# Mutating a minibinder against a Halostella DUF47 family protein

Target, a DUF47 family protein from Halostella: MAETVHADALADTVTEFLSALVDGTDLLRTAAETYGTDPAAFDRAVDRLCRLESRCDELVADIRRSVTDEMPPSFARPYLFSGGLVEVVVAADRVVSTAETVAKELSAMRPDLDDAVLAGLRQMSWHAHDATRHLAAVFEGSVFDDPDETEFEKNSVADVEDTLSAVRRLERDCDATKYDLIRRAFDGGTTAEALAVRELVVTMDEVANAAEDAADDLASLRAKAV

Starting binder: MEKVIERLKEIFSEEQLKKIFALMAEDDGKFKRDLEKAIEEGDEARADFLLMSDAFNDIHILYEEGKVEFSEEQIERFKKLFNEVIDKYIKKVR

Folding the sequences together gives this model.
Amino acid sequence: MAETVHADALADTVTEFLSALVDGTDLLRTAAETYGTDPAAFDRAVDRLCRLESRCDELVADIRRSVTDEMPPSFARPYLFSGGLVEVVVAADRVVSTAETVAKELSAMRPDLDDAVLAGLRQMSWHAHDATRHLAAVFEGSVFDDPDETEFEKNSVADVEDTLSAVRRLERDCDATKYDLIRRAFDGGTTAEALAVRELVVTMDEVANAAEDAADDLASLRAKAV
Amino acid sequence: MEKVIERLKEIFSEEQLKKIFALMAEDDGKFKRDLEKAIEEGDEARADFLLMSDAFNDIHILYEEGKVEFSEEQIERFKKLFNEVIDKYIKKVR
């Protein structure tokens, strides 16, 4: 009974954390879409993302403490509430901290971006957001599903592999867009302008990379549970 | 990593550590590859974290199987060390 209450509290904290990851990349997408067109909306999105990142820091600390305080766990899911869960959560936290960095760099540099660069950056933010949604959905299903569920195992290794494939595809698309934008920036602008574009697109691509890294860690965690 | 191992020796008996490290040596190839990469890169925070995360799982296995007795004091000291290692790792990643 008491251990069930602790597992429910941890599950609630992880659910809030996953929602924050999705909201954070949505705020990054909003910042990219309002940059240059709605300065007030851009500033609000950056500010909200910074506060959300601070909240994620707190949630990670709470998850970490819950895991270490419940040694040994008493649930059907003992291996998910372990060091592996902490590893996945820390990897996933990079999604929001990196998203915050992109937003803050946009706000600090305020570069003049041509339409193609801005469109590419927006496309990359959509890919990163979509990758994060895939990660959050599988993570939530992986952590909270009953392993003894009579519905047959489709919540399963195959679901994680499908998600990992989707995340990898989104990261590949993001990576390709990054190199296209770098190439364009070095063809047309000053070196200083090109380096600013490179900084932004490299950092934006790292949001998608963080999602992919977390998905890899989640796949490994689920493989051990089987 | 060497400092973490010395801390573990202060917490657990030689018999307990022998069984923990035996399970660690039998762990899958991903753990070994990740640890080797962290060591090659000089990433002490990640190496310490991987070691402690695996030790946490090994202690859990030994406790549930009834193969090893751990005192409450030993478990509390291990948890404190693990949290210190996690703190360093989180700061490094950020």

All structures and outcomes here are computed predictions, and none has been tested by experiment.

## The hydrophobic contacts and flanking charges

Problem: What is the verdict on E64H with I75W: tighter, looser or the same binding?

Solution: About the same, by prediction, so the starting binder remains the working design. Binder His64 gains hydrogen bonds to the backbone of target Pro73 and Phe75, and binder Trp75 spreads across target Met71, Pro72 and Pro73. However, binder Phe56, Ile59 and Phe78 lose their packing against Met71, which may cancel the gains.

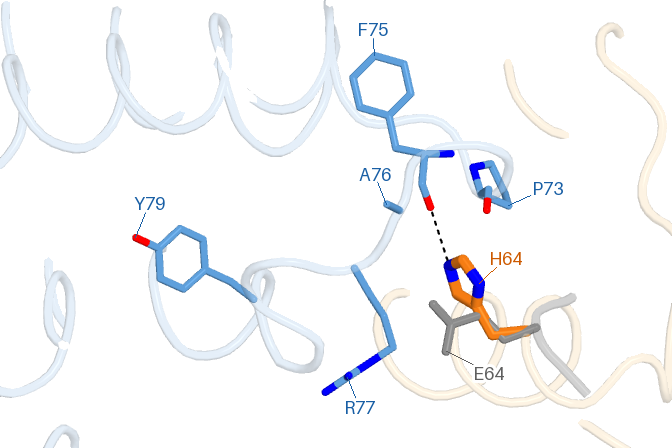
E64H beside target Pro73, Phe75 and Ala76, with the old side chain gray, the new one orange and the target blue. Here and below, any dashes link polar atoms that lie close in one sampled model; the text counts only contacts that most of the models share.

Problem: With R46Y and D87L, would the complex be more or less stable?

Solution: Less stable, in the prediction, with no reliable binding arrangement. Binder Arg46 only grazes target Glu87, whereas binder Asp87 forms a salt bridge with target Arg64. Leucine cannot pair charges, making it the likelier cause.

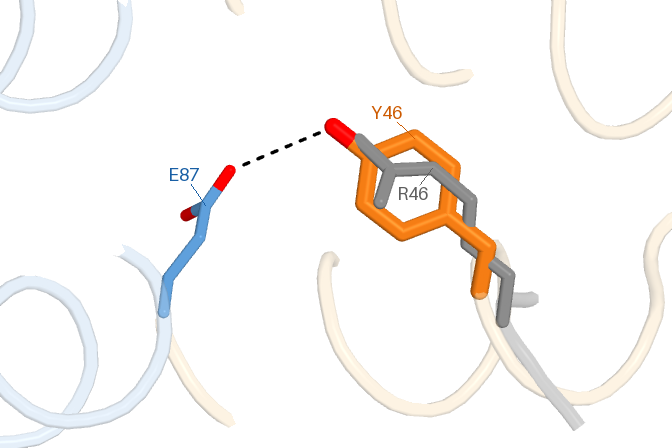
R46Y near target Glu87.

Problem: Would D28K with R94Q count as affinity-maturing?

Solution: No, predicted affinity erodes, and the candidate's placement is uncertain. Neutral glutamine cannot keep binder Arg94's salt bridges to target Asp57 and Asp93, while binder Lys28 would put a positive charge near target Lys224. Either could hurt.

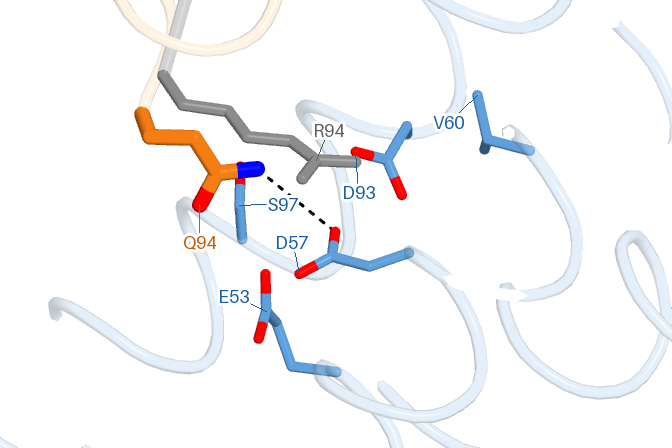
R94Q near target Glu53, Asp57 and Asp93.

Problem: What consequence do R46H and F49I have for binding?

Solution: Predicted binding weakens, and no dependable complex emerges. Binder Phe49 rests against target Val86 and Glu87, a surface that the smaller, branched isoleucine may cover poorly. Losing binder Arg46's charge near Glu87 could also contribute.

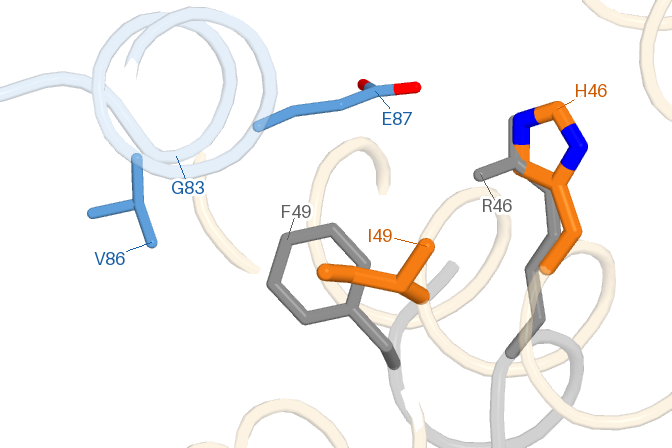
F49I and R46H near target Gly83, Val86 and Glu87.

Problem: Is the candidate with L50A and F78Y a poorer binder than the working design?

Solution: Yes, it is predicted to be poorer, and its new contacts are unclear. Binder Phe78 lies against target Met71, where tyrosine's hydroxyl may be costly to bury. Binder Leu50 hardly reaches target Glu87, but trimming it could affect the binder's own packing.

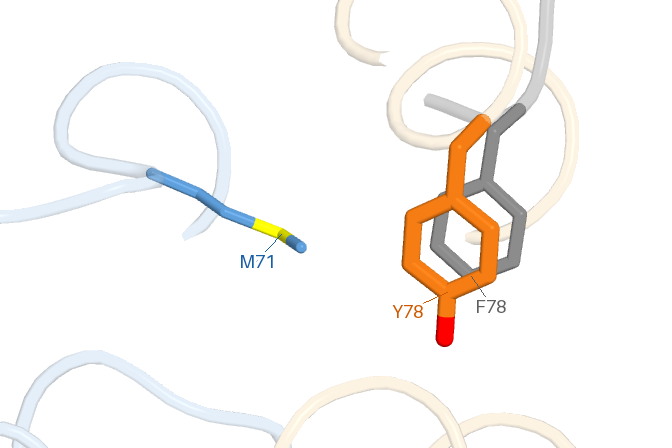
F78Y beside target Met71.

Problem: Would a candidate with F56L, E64H and I75W bind better or worse than the working design?

Solution: Far better, by prediction, and all three mutations enter the working design. Binder Phe56 contacts target Val67, Met71 and Ser82, whereas Leu56 sits against Ser82 and Gly83. Binder Trp75 meets target Met71, and binder His64 just brushes target Phe75. Binder Phe49 and Phe82 gain packing with target Val90 and Val86, respectively, though binder Ile59 loses its Met71 contact and binder Lys79 its hydrogen bonds to the target backbone.

E64H and I75W together are neutral in the first candidate, so F56L makes the difference in their presence. The smaller leucine may let the helices seat more snugly.

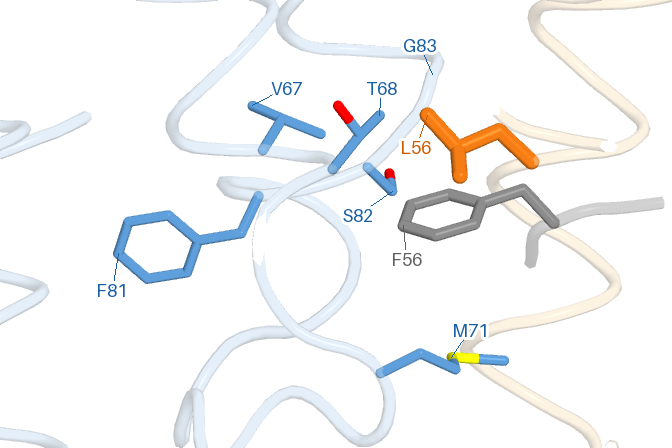
F56L among target Val67, Met71, Ser82 and Gly83.

## The helical face around target Arg64 and Val90

Problem: What is the verdict on N83W with D87W: tighter, looser or the same?

Solution: Much looser, in the prediction, with no trustworthy docking. Binder Asn83 and Asp87 hold target Arg64 through a hydrogen bond and a salt bridge. Two bulky tryptophans probably disrupt this polar pairing and crowd the site.

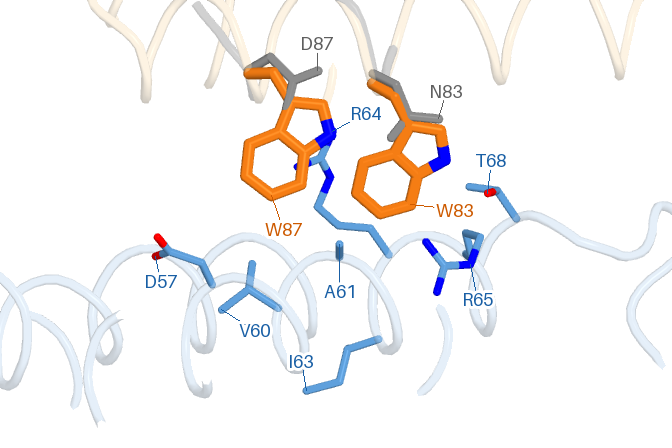
N83W and D87W, laid onto the earlier design's pose, near target Val60, Arg64 and Thr68.

Problem: If N83H and I86V went into the binder, would the complex be more or less stable?

Solution: More stable, as modelled, and both mutations are kept. Binder His83 retains the hydrogen bond to target Arg64, packs against it and adds a hydrogen bond to target Thr68. Binder Val86 touches Arg64 as isoleucine does, and binder Ile59 regains target Met71. Histidine's polar ring plausibly helps, though neither mutation is tried alone.

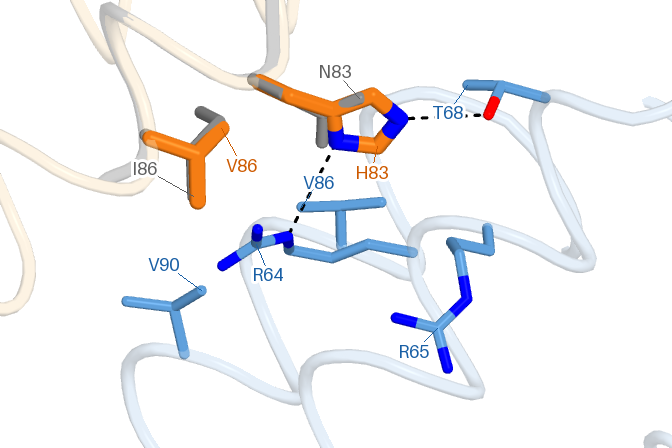
N83H and I86V near target Arg64, Thr68 and Val86.

Problem: Would F49V, L56E and I90G together mature affinity?

Solution: No, predicted affinity falls sharply, leaving no convincing fit. Shrinking binder Phe49 and Ile90 probably strips hydrophobic cover from target Val90. Glutamate also brings a charge to the spot where binder Leu56 nestles against target Thr68, Ser82 and Gly83.

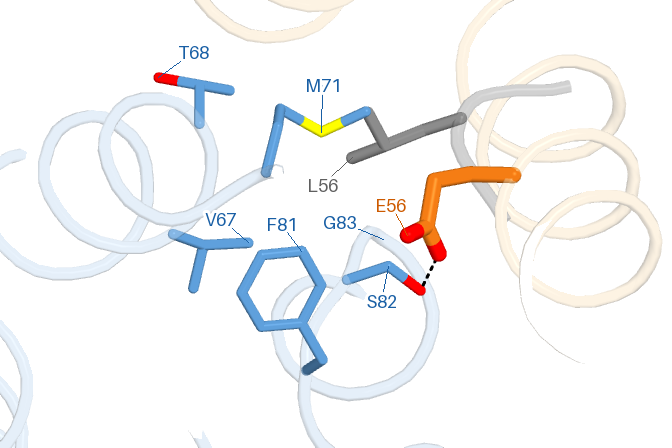
L56E near target Thr68, Ser82 and Gly83.

Problem: What do D54N and V93R do to binding?

Solution: Predicted binding becomes stronger, and both join the working design. Binder Asp54 has no steady partner, but neutral Asn54 hydrogen-bonds to target Glu87. Binder Arg93 keeps valine's packing against target Arg94, adds packing and a backbone hydrogen bond at target Val90, and forms a salt bridge with target Asp93. Together these gains seem to outweigh having two arginines close together.

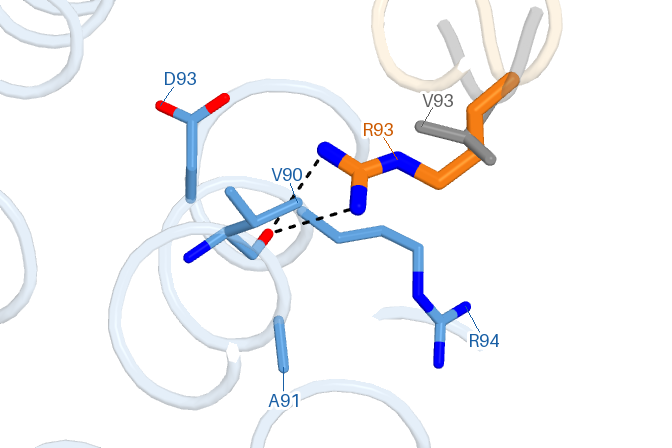
V93R beside target Val90, Asp93 and Arg94.

Problem: Is the candidate with D27P and Y89K a poorer binder than the working design?

Solution: Yes, poorer by prediction. Binder Pro27 gives up the salt bridge to target Lys224, and binder Lys89 only skims target Val90, which tyrosine covers. Binder Ile90 and Arg93 also lose packing there, so both charge pairing and hydrophobic burial appear to suffer.

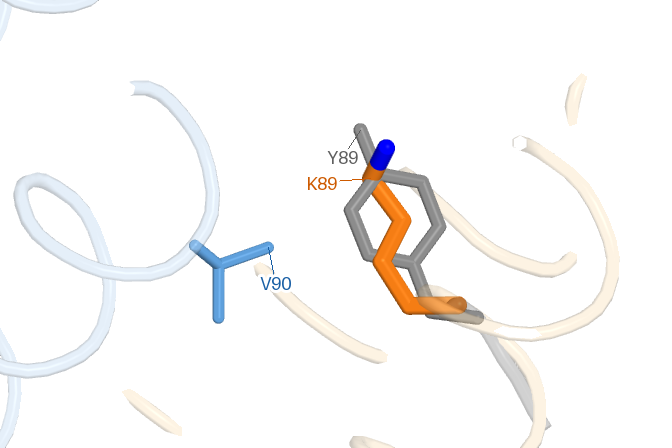
Y89K beside target Val90.

## The target's loop region and charged patches

Problem: Would a candidate with N57F, D87W and R94K bind better or worse than the working design?

Solution: Far worse, as computed, and it cannot be placed reliably. Binder Asn57 hydrogen-bonds to the backbone of target Ser82, Gly83 and Gly84, which a phenylalanine side chain cannot do. D87W removes the charge partner of target Arg64, and lysine may not match binder Arg94's reach across target Glu53, Asp57 and Asp93.

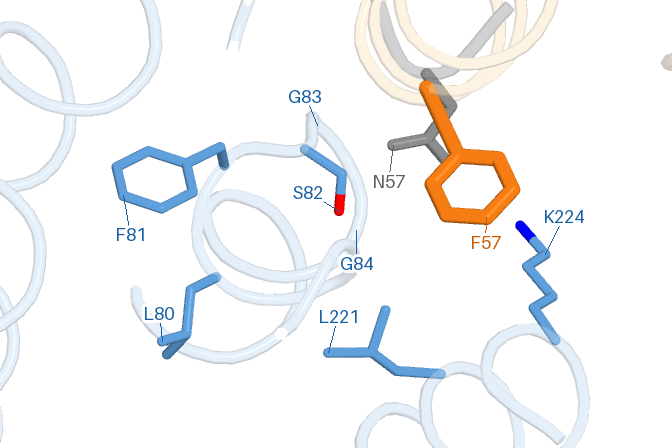
N57F near target Phe81, Ser82, Gly83 and Gly84.

Problem: How do D27E and Y63T leave binding: tighter, looser or the same?

Solution: About the same in the prediction, and neither is kept. Binder Glu27 preserves the salt bridge to target Lys224, and binder Thr63 touches target Pro73 as tyrosine does, suggesting some freedom in size at both positions.

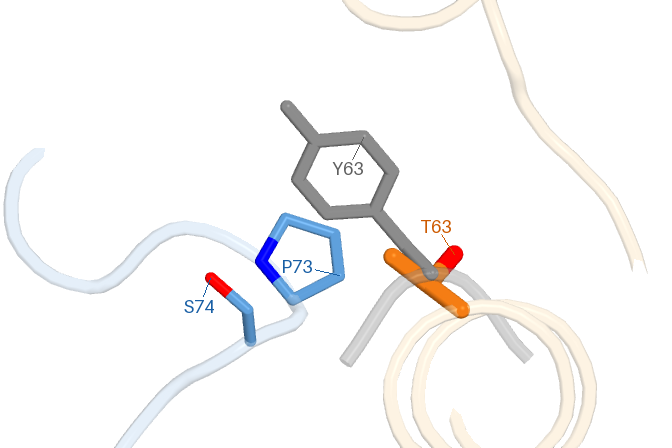
Y63T beside target Pro73 and Ser74.

Problem: With D87M and R94E, would the complex be more or less stable?

Solution: It is predicted to be far less stable, with no clear binding mode. Methionine cannot replace binder Asp87's salt bridge to target Arg64. Reversing binder Arg94's charge probably turns attraction to target Glu53, Asp57 and Asp93 into repulsion.

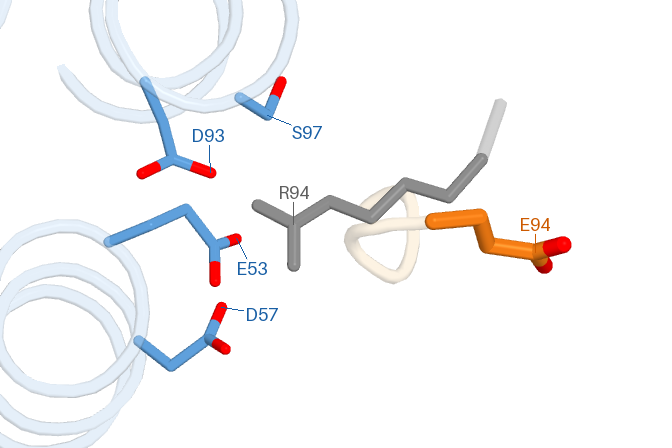
R94E near target Glu53, Asp57 and Asp93.

Problem: Would S53Y with R94F be an affinity-maturing change?

Solution: No, computed affinity drops steeply, and the bound geometry is uncertain. Binder Ser53 fits against target Gly83 and Glu87, where tyrosine may lack room. Phenylalanine, meanwhile, offers no charge to sustain binder Arg94's salt bridges.

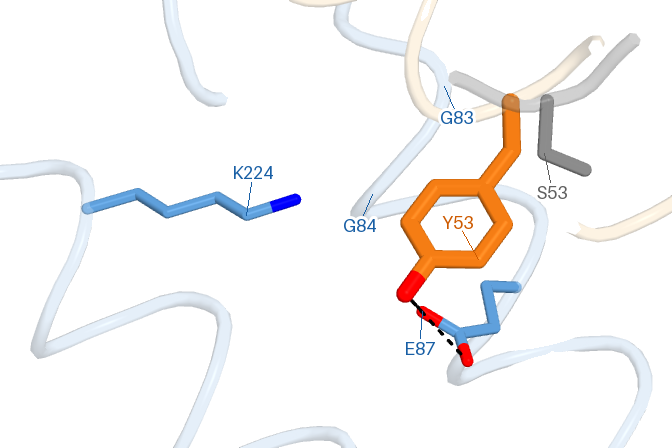
S53Y near target Gly83, Gly84 and Glu87.

Problem: What consequence do L50N, H60L and W75S have for binding?

Solution: Predicted binding becomes much weaker. Binder Leu60 touches target Pro73 and Ser82 but lacks histidine's hydrogen bond to Ser82. Binder Ser75 meets target Met71, giving up tryptophan's packing and backbone hydrogen bond at target Thr68. Binder Asn50 bonds to target Glu87 as binder Asn54 lets go, and binder Asn57 loses its hold on target Phe81 and Ser82. New packing by binder Phe31 apparently cannot compensate.

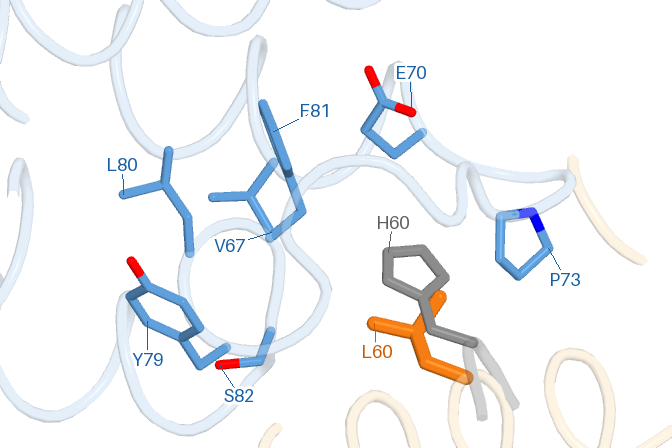
H60L near target Pro73, Phe81 and Ser82.

## The whole interface

The best design carries D54N, F56L, E64H, I75W, N83H, I86V and V93R, and is predicted to bind far better than the starting binder.

Final sequence: MEKVIERLKEIFSEEQLKKIFALMAEDDGKFKRDLEKAIEEGDEARADFLLMSNALNDIHILYHEGKVEFSEEQWERFKKLFHEVVDKYIKKRR

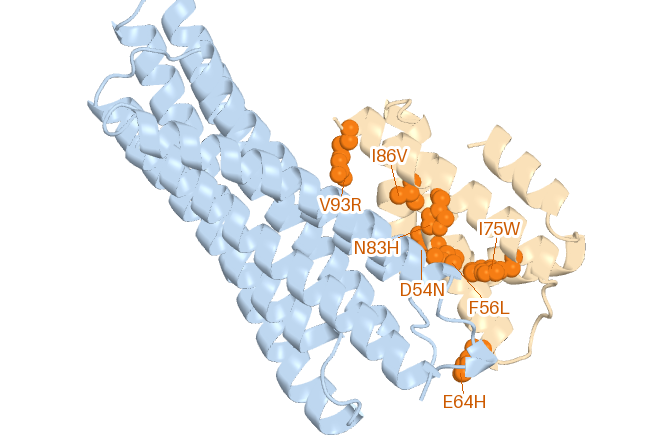
The final complex, with the target pale blue, the binder pale orange and the mutated side chains as orange spheres.

The predictions favor a hydrophobic center: leucine at binder position 56, in the company of His64 and Trp75, with binder Phe49, Phe82, Tyr89 and Ile90 covering target Val86 and Val90. Around it they favor hydrogen-bonding side chains, with binder Asn54 at target Glu87, binder Asn57 and His60 around target Ser82, and binder Trp75 and His83 at target Thr68.

They also favor complementary charges: acids at binder positions 27 and 87 for target Lys224 and Arg64, and arginines at binder positions 93 and 94 for the target's acidic patch of Glu53, Asp57 and Asp93.

Every candidate that replaces binder Asp87 or Arg94 is predicted to bind worse. The predictions also argue against shrinking binder Phe49, putting a charge at binder position 56 or adding aromatic bulk at 53 or 57, although each of these warnings rests on mutations made in combination.